Mutating an antibody against a SirA family protein

The target is a SirA family protein from Halothiobacillus, and the sequence used may be just one domain of it.

Target sequence: MEVIDARGLRCPMPLLRARRFLSTIAPGEVVQIWATDLGAPADFEAYCAQTGHELIGVEREAAAPEFFKITLAKCS

The binder is an antibody Fv, starting from: VH: QVQLQESGPELVKPGASVKISCKASGYTFTDDGMSWVKQSNGKSLEWIGIIDPEDGETNYNQKFKGKATLTVDQASSTAYMQLNSLTSEDSAVYYCVRSQNYDPGLYYWGQGTTLTVSS VL: DIVLTQSPSSIYASLGERVTLTCKASQDISDSLNWFQQKPGKSPKTLIYRISNLEDGVPSRFSGGGSGQDYSLTISSLEFEDIGIYYCLQHFKVPWTFGGGTRLEIK

Predicted structure:
């Protein structure tokens, strides 16, 4: 599973980084995005709904600072 | 200090294309996204889209897909916006906006490029 | 798209008055609301980012507040240099959207 570290980036930069990577992988492959932007979970939820990518989950990490781990799979 | 110096044609005919440039200085060009904003009638502001200068990835307002194309040249620290198939409704002032994408999330505006589309 | 509704569309106020502008979002936008000032003949300038943080060089008479869908910009004591149009911007979700602006003039 590839990780894209987008911590510190604000809307829509985490999405742009994820989209670039998703264009290079096969359907069904999984990526995890790390983001601190409070809007990132909603942004990826909308993105997955629009594209058909599967939003597997959103987890909060209790680091300093806290961040989201957003896991999704490329659609077919 | 951050500076965004725009260029731009003043007057073009309907149906033509134009390419507006935005030269950035005073920061690392690839650190932040570059947005473009249209101001119509001296008031209405519309976000056109954003480009990540590091890899050229873009996100467009759906309203401007097919109208606007955003590119960058990292070597010259310059962002570009091409507008196609111009009509009088494209007459506006166009701003490049450095979108500081890290906290604190500040935004810096270019001086604007006035575009007039006249037959 | 997230709609930002600014009100009032115009304010005519006297020097030294307290002025409040509002920006209502069509949905919760968290902390992703900025305010810009555009003086006559100039490009927009950031005043406030993330609801209530003043950009460097912005006078302390400016303040921002709100949460969820309801946001405000307050000028505690109006000055001549404050003439212009004030815009809110949401950057919570693409496409980023602006309010229609509030024009501020001195009586």
């Amino acid at each position: 599973m590839e990780v894209i570290d987008a911590r510190g980036l604000r809307c829509p930069m985490p999405l742009l980084r994820a989209r670039r990577f998703l264009s290079t992988i096969a359907p069904g492959e999984v990526v995890q995005i790390w983001a601190t932007d409070l809007g990132a979970p909603a942004d990826f939820e909308a993105y997955c709904a629009q594209t058909g990518h599967e939003l597997i989950g959103v987890e909060r990490e209790a680091a300093a600072p806290e961040f989201f781990k957003i896991t999704l799979a490329k659609c077919s | 200090q951050v500076q965004l110096q725009e260029s731009g044609p003043e007057l073009v005919k309907p149906g033509a294309s134009v390419k507006i440039s935005c030269k950035a200085s005073g920061y690392t060009f690839t650190d932040d996204g570059m947005s473009w904003v249209k101001q119509s009638n001296g008031k209405s502001l519309e976000w056109i889209g954003i480009i990540d200068p590091e890899d050229g990835e873009t996100n467009y307002n759906q309203k401007f897909k097919g109208k606007a194309t955003l590119t960058v040249d990292q070597a010259s620290s310059t962002a570009y916006m091409q507008l196609n198939s111009l009509t009088s409704e494209d007459s506006a002032v166009y701003y490049c906006v450095r979108s500081q994408n890290y906290d604190p999330g500040l935004y810096y505006w270019g001086q604007g490029t006035t575009l007039t589309v006249s037959s | 798209d997230i709609v930002l509704t600014q009100s009032p569309s115009s304010i005519y106020a006297s020097l030294g008055e307290r002025v409040t502008l509002t920006c209502k979002a069509s949905q919760d936008i968290s902390d992703s609301l900025n305010w810009f000032q555009q003086k006559p003949g100039k490009s927009p300038k950031t005043l406030i980012y993330r609801i209530s943080n003043l950009e460097d060089g912005v006078p302390s008479r400016f303040s921002g507040g709100g949460s969820g869908q309801d946001y405000s910009l307050t000028i505690s004591s109006l000055e001549f240099e404050d003439i212009g149009i004030y815009y809110c911007l949401q950057h919570f979700k693409v496409p980023w959207t602006f309010g229609g602006g509030t024009r501020l003039e001195i009586k």

The site on the target comprises loop residues R7 to P12 and L38, with helix residues M13, L15, L16, R17, R19, R20 and G39. Binder residues carry H: for the heavy chain or L: for the light chain, while target residues have no prefix. Numbering runs sequentially along each chain and follows no antibody scheme.

Every structure and effect described here comes from computer prediction, and none is measured. Each variant is built on the running best and compared with it. At first that is the starting design, which has no reliably modelled position on the target.

Q: Would ordering H:G33D give me a better binder than I have now?

A: No, a worse one is predicted. The mutation puts a charged side chain in CDR-H1 where glycine has none. Neither version docks convincingly, so contacts cannot explain the decline, and H:G33 stays.

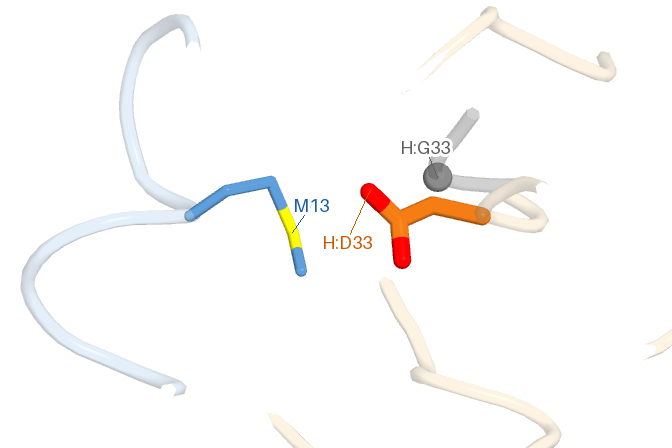
H:G33D near target M13, with the old side chain in gray, the new one in orange and target residues in blue. Only one of the repeated predictions is pictured each time, with dashes for its possible hydrogen bonds; the text goes by what most predictions agree on, which may be fewer bonds.

Q: Would H:Y102D/L:F92W leave the binder binding the target any differently from the running best?

A: Yes, it is expected to bind more weakly. CDR-H3 trades an aromatic ring for an acid, while CDR-L3 gains a larger ring. The placement remains uncertain, and neither mutation can be blamed alone. Both are dropped.

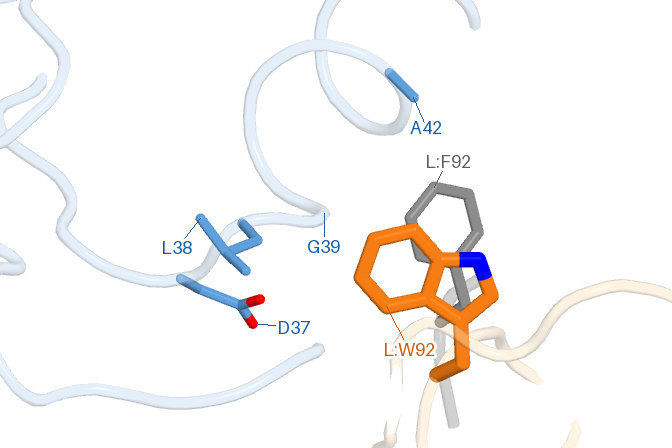
L:F92W with target D37, L38, G39 and A42.

Q: Does H:I50N improve complementarity at the interface with the target?

A: No, predicted binding worsens. A hydrophobic CDR-H2 side chain becomes a polar amide. Losing nonpolar surface could matter, but there is no dependable pose in which to check. H:I50 is retained.

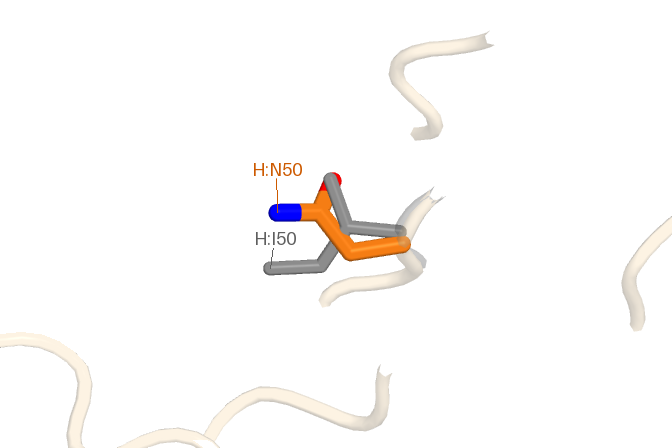
H:I50N, with the old binder laid onto the new pose and no target residue near enough to draw.

Q: Is binding impaired by L:R50A?

A: Yes, it is impaired in the model. Alanine removes a long, positive side chain from CDR-L2. The complex is unresolved either way, leaving the cause unknown, and the arginine stays.

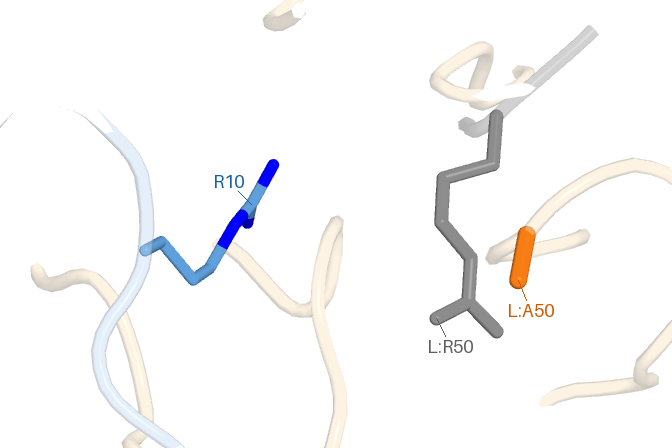
L:R50A beside target R10.

Q: If you tried L:S32T in the binder, what outcome for binding would you anticipate?

A: A predicted decline. Threonine keeps this CDR-L1 hydroxyl and adds a methyl group. With no trustworthy contacts to compare, crowding is only a guess. The starting design remains the running best.

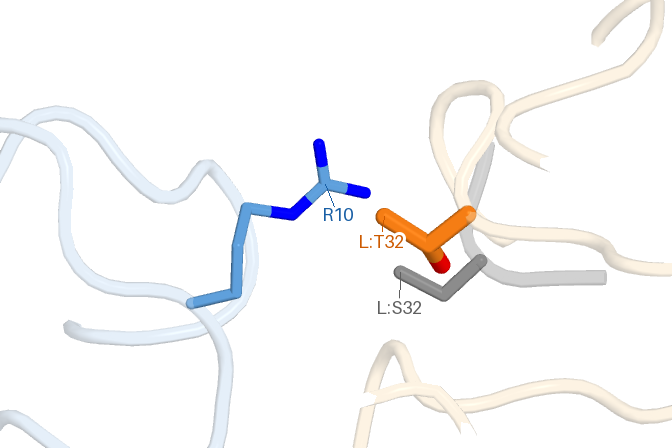
L:S32T beside target R10.

Q: Up, down, or flat: binding after L:W96F?

A: Up, by prediction. The binder now takes a defined position, with L:F96 in CDR-L3 resting against target C11. The smaller ring may let this target loop settle in while still offering a nonpolar surface. L:W96F is carried forward.

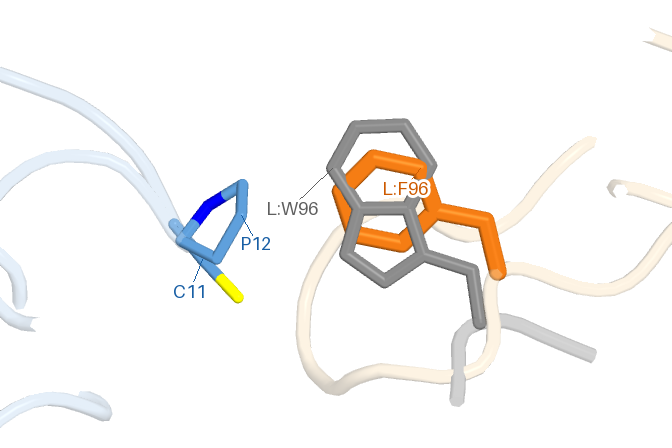
L:W96F with target C11 and P12.

Q: Would ordering H:Y102R give me a better binder than I have now?

A: Yes, a better binder is predicted. In CDR-H3, the tyrosine lies against target G8 and L9. Arginine keeps the L9 contact, though it brings positive charge near target R17. Elsewhere, H:E57 gains a salt bridge to target R20, so the benefit may come from a shift across the wider interface. H:Y102R joins the running best.

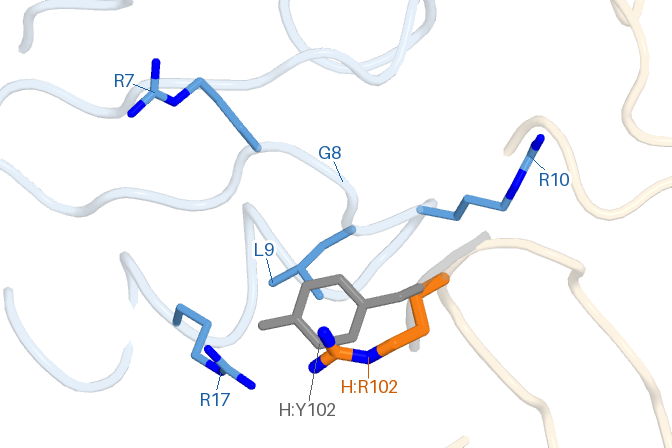
H:Y102R with target R7, G8, L9, R10 and R17.

Q: Would H:E57I/H:N101F leave the binder binding the target any differently from the running best?

A: Yes, the modelled binding is weaker. At H:57 in CDR-H2, isoleucine preserves packing on target L16 and R20 but cannot form glutamate's salt bridges to R19 and R20. At H:101 in CDR-H3, phenylalanine still meets target M13, but the backbone-to-backbone hydrogen bond with R10 disappears.

H:D52 also loses its contact with M13, while L:V94 gains a backbone hydrogen bond to target D43. The lost polar contacts plausibly outweigh that gain, though the two mutations cannot be separated. Neither is kept.

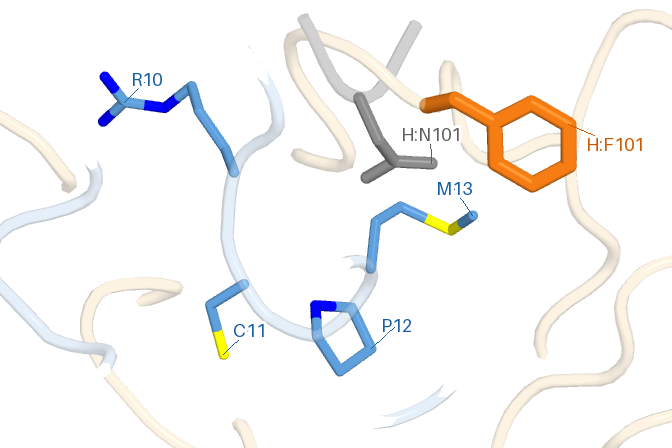
H:N101F with target R10, C11, P12 and M13.

Q: Does H:N101H improve complementarity at the interface with the target?

A: No, computed binding worsens. Histidine keeps both the backbone bond to target R10 and the packing on M13, so the contacts do not explain the loss. Since both replacements tried here are rings, the position may prefer something compact. H:N101 stays.

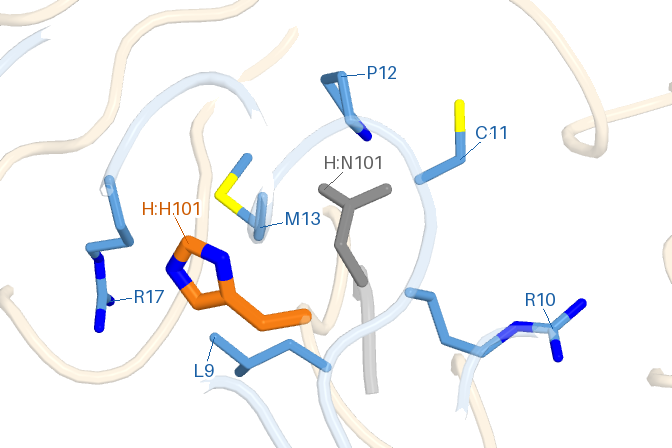
H:N101H with target L9 to M13 and R17.

Q: Is binding impaired by L:R50I?

A: No, it is predicted to be preserved. The arginine lies against target R10 despite their matching charges, whereas isoleucine only grazes it. L:H91 gains a hydrogen bond to R10, but the salt bridges from L:D31 to R10 and from H:E57 to target R20 are lost. Gains and losses may roughly cancel, and the running best is unchanged.

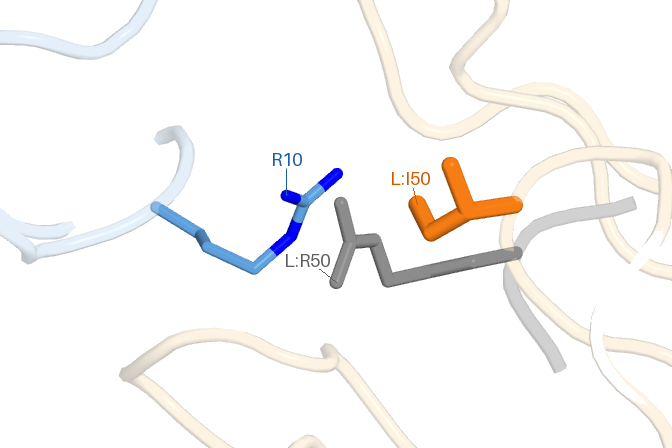
L:R50I beside target R10.

Q: If you tried H:N59Q in the binder, what outcome for binding would you anticipate?

A: A predicted improvement. This CDR-H2 asparagine only brushes target L15, L16 and R19. Glutamine, one carbon longer, hydrogen-bonds to R19, which suggests that reach helps. H:R102 also gains a hydrogen bond to the backbone of target R7. H:N59Q is adopted.

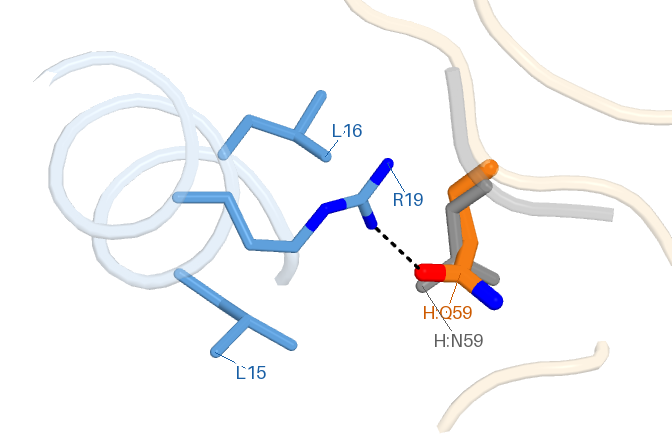
H:N59Q with target L15, L16 and R19.

Q: Up, down, or flat: binding after H:E54K/L:S30Y?

A: Up, in the model. In CDR-L1, serine scarcely reaches target L38, while tyrosine lays a broad ring against that hydrophobic side chain. H:54 in CDR-H2 makes no lasting target contact with either charge. The new packing is the likelier explanation, but neither mutation is tested alone. Both are carried forward.

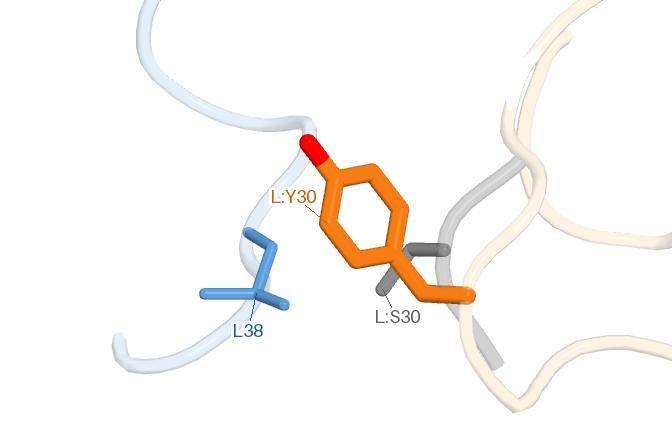
L:S30Y beside target L38.

Q: Would ordering H:S99V/H:G105H give me a better binder than I have now?

A: No, an equivalent binder is expected. Both original CDR-H3 residues lack a persistent target contact, as does the new valine. Histidine does pack against target R10, but H:R102 again sits near the positive R17, which may offset that gain. The pair is left out.

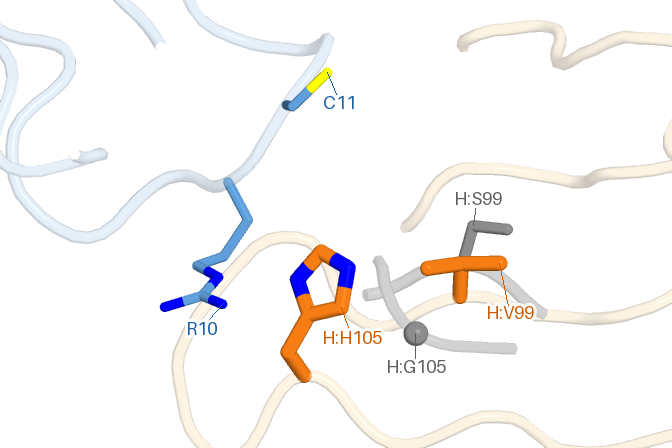
H:G105H and H:S99V with target R10 and C11, the old binder laid onto the new pose.

Q: Would L:R50K/L:F96K leave the binder binding the target any differently from the running best?

A: Yes, it is predicted to bind far more weakly. Arginine at L:50 sits near target R10, whereas lysine there has no stable contact. At L:96, the ring packed on target C11 gives way to a lysine that only skims C11 and P12. Putting a charge against this nonpolar patch is probably costly, although the variant does not isolate it. Both are discarded.

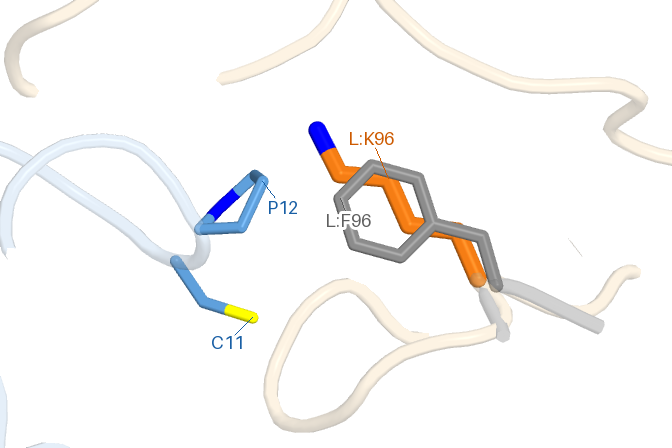
L:F96K with target C11 and P12.

Q: Does H:D55G/H:P104A improve complementarity at the interface with the target?

A: Yes, predicted binding improves. In CDR-H2, glycine gives up the aspartate's packing and salt bridge with target R20, leaving a glancing contact. In CDR-H3, alanine loses proline's faint contact with target R10. These losses do not explain the gain. Freer loop backbones might, but neither mutation can take the credit alone. Both are kept.

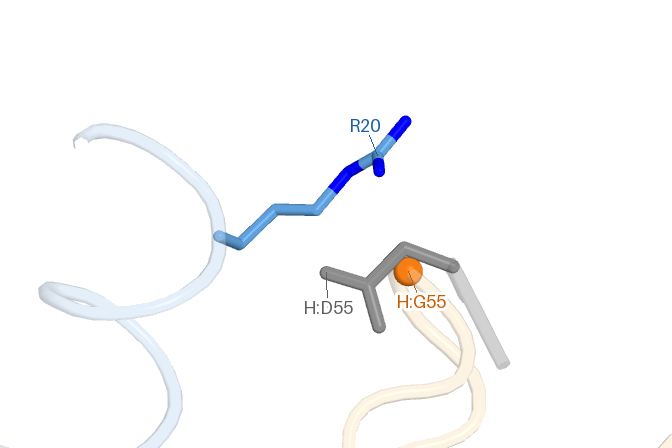
H:D55G beside target R20.

The overall best carries H:E54K/H:D55G/H:N59Q/H:Y102R/H:P104A and L:S30Y/L:W96F. Its predicted binding is far better than that of the starting design, and its interface is modelled with confidence.

Final sequence: VH: QVQLQESGPELVKPGASVKISCKASGYTFTDDGMSWVKQSNGKSLEWIGIIDPKGGETQYNQKFKGKATLTVDQASSTAYMQLNSLTSEDSAVYYCVRSQNRDAGLYYWGQGTTLTVSS VL: DIVLTQSPSSIYASLGERVTLTCKASQDIYDSLNWFQQKPGKSPKTLIYRISNLEDGVPSRFSGGGSGQDYSLTISSLEFEDIGIYYCLQHFKVPFTFGGGTRLEIK

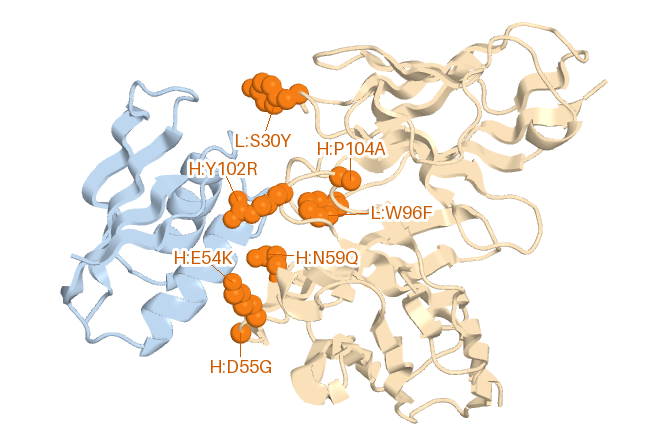
The whole final complex, with the target in pale blue, the binder in pale orange and the side chains that differ from the start as orange spheres.

For this target, the predictions favor nonpolar cover for its hydrophobic residues. L:F96, preferred to tryptophan, meets C11, L:V94 meets P12, and H:I50 spans P12 and M13. The aromatic L:Y30 and L:F92 pack on L38.

The target's arginines call for acids and hydrogen-bond partners. L:D31 and L:S32 engage R10, H:D52 pairs with R17, and H:E57 and the backbone of H:T58 hold R19. A compact H:N101 bonds backbone to backbone with R10, while the long H:R102 lies along L9 and reaches the R7 backbone. Glutamine is favored at H:59, although its bond to R19 is not seen in the final model.

The predictions argue against rings at H:101 and, from paired mutations only, against a charge at L:96 or removing the acid at H:57. Charge matching alone is a poor guide, since the best design gives up a salt bridge to R20 and tolerates H:K54 near R17 and L:R50 near R10.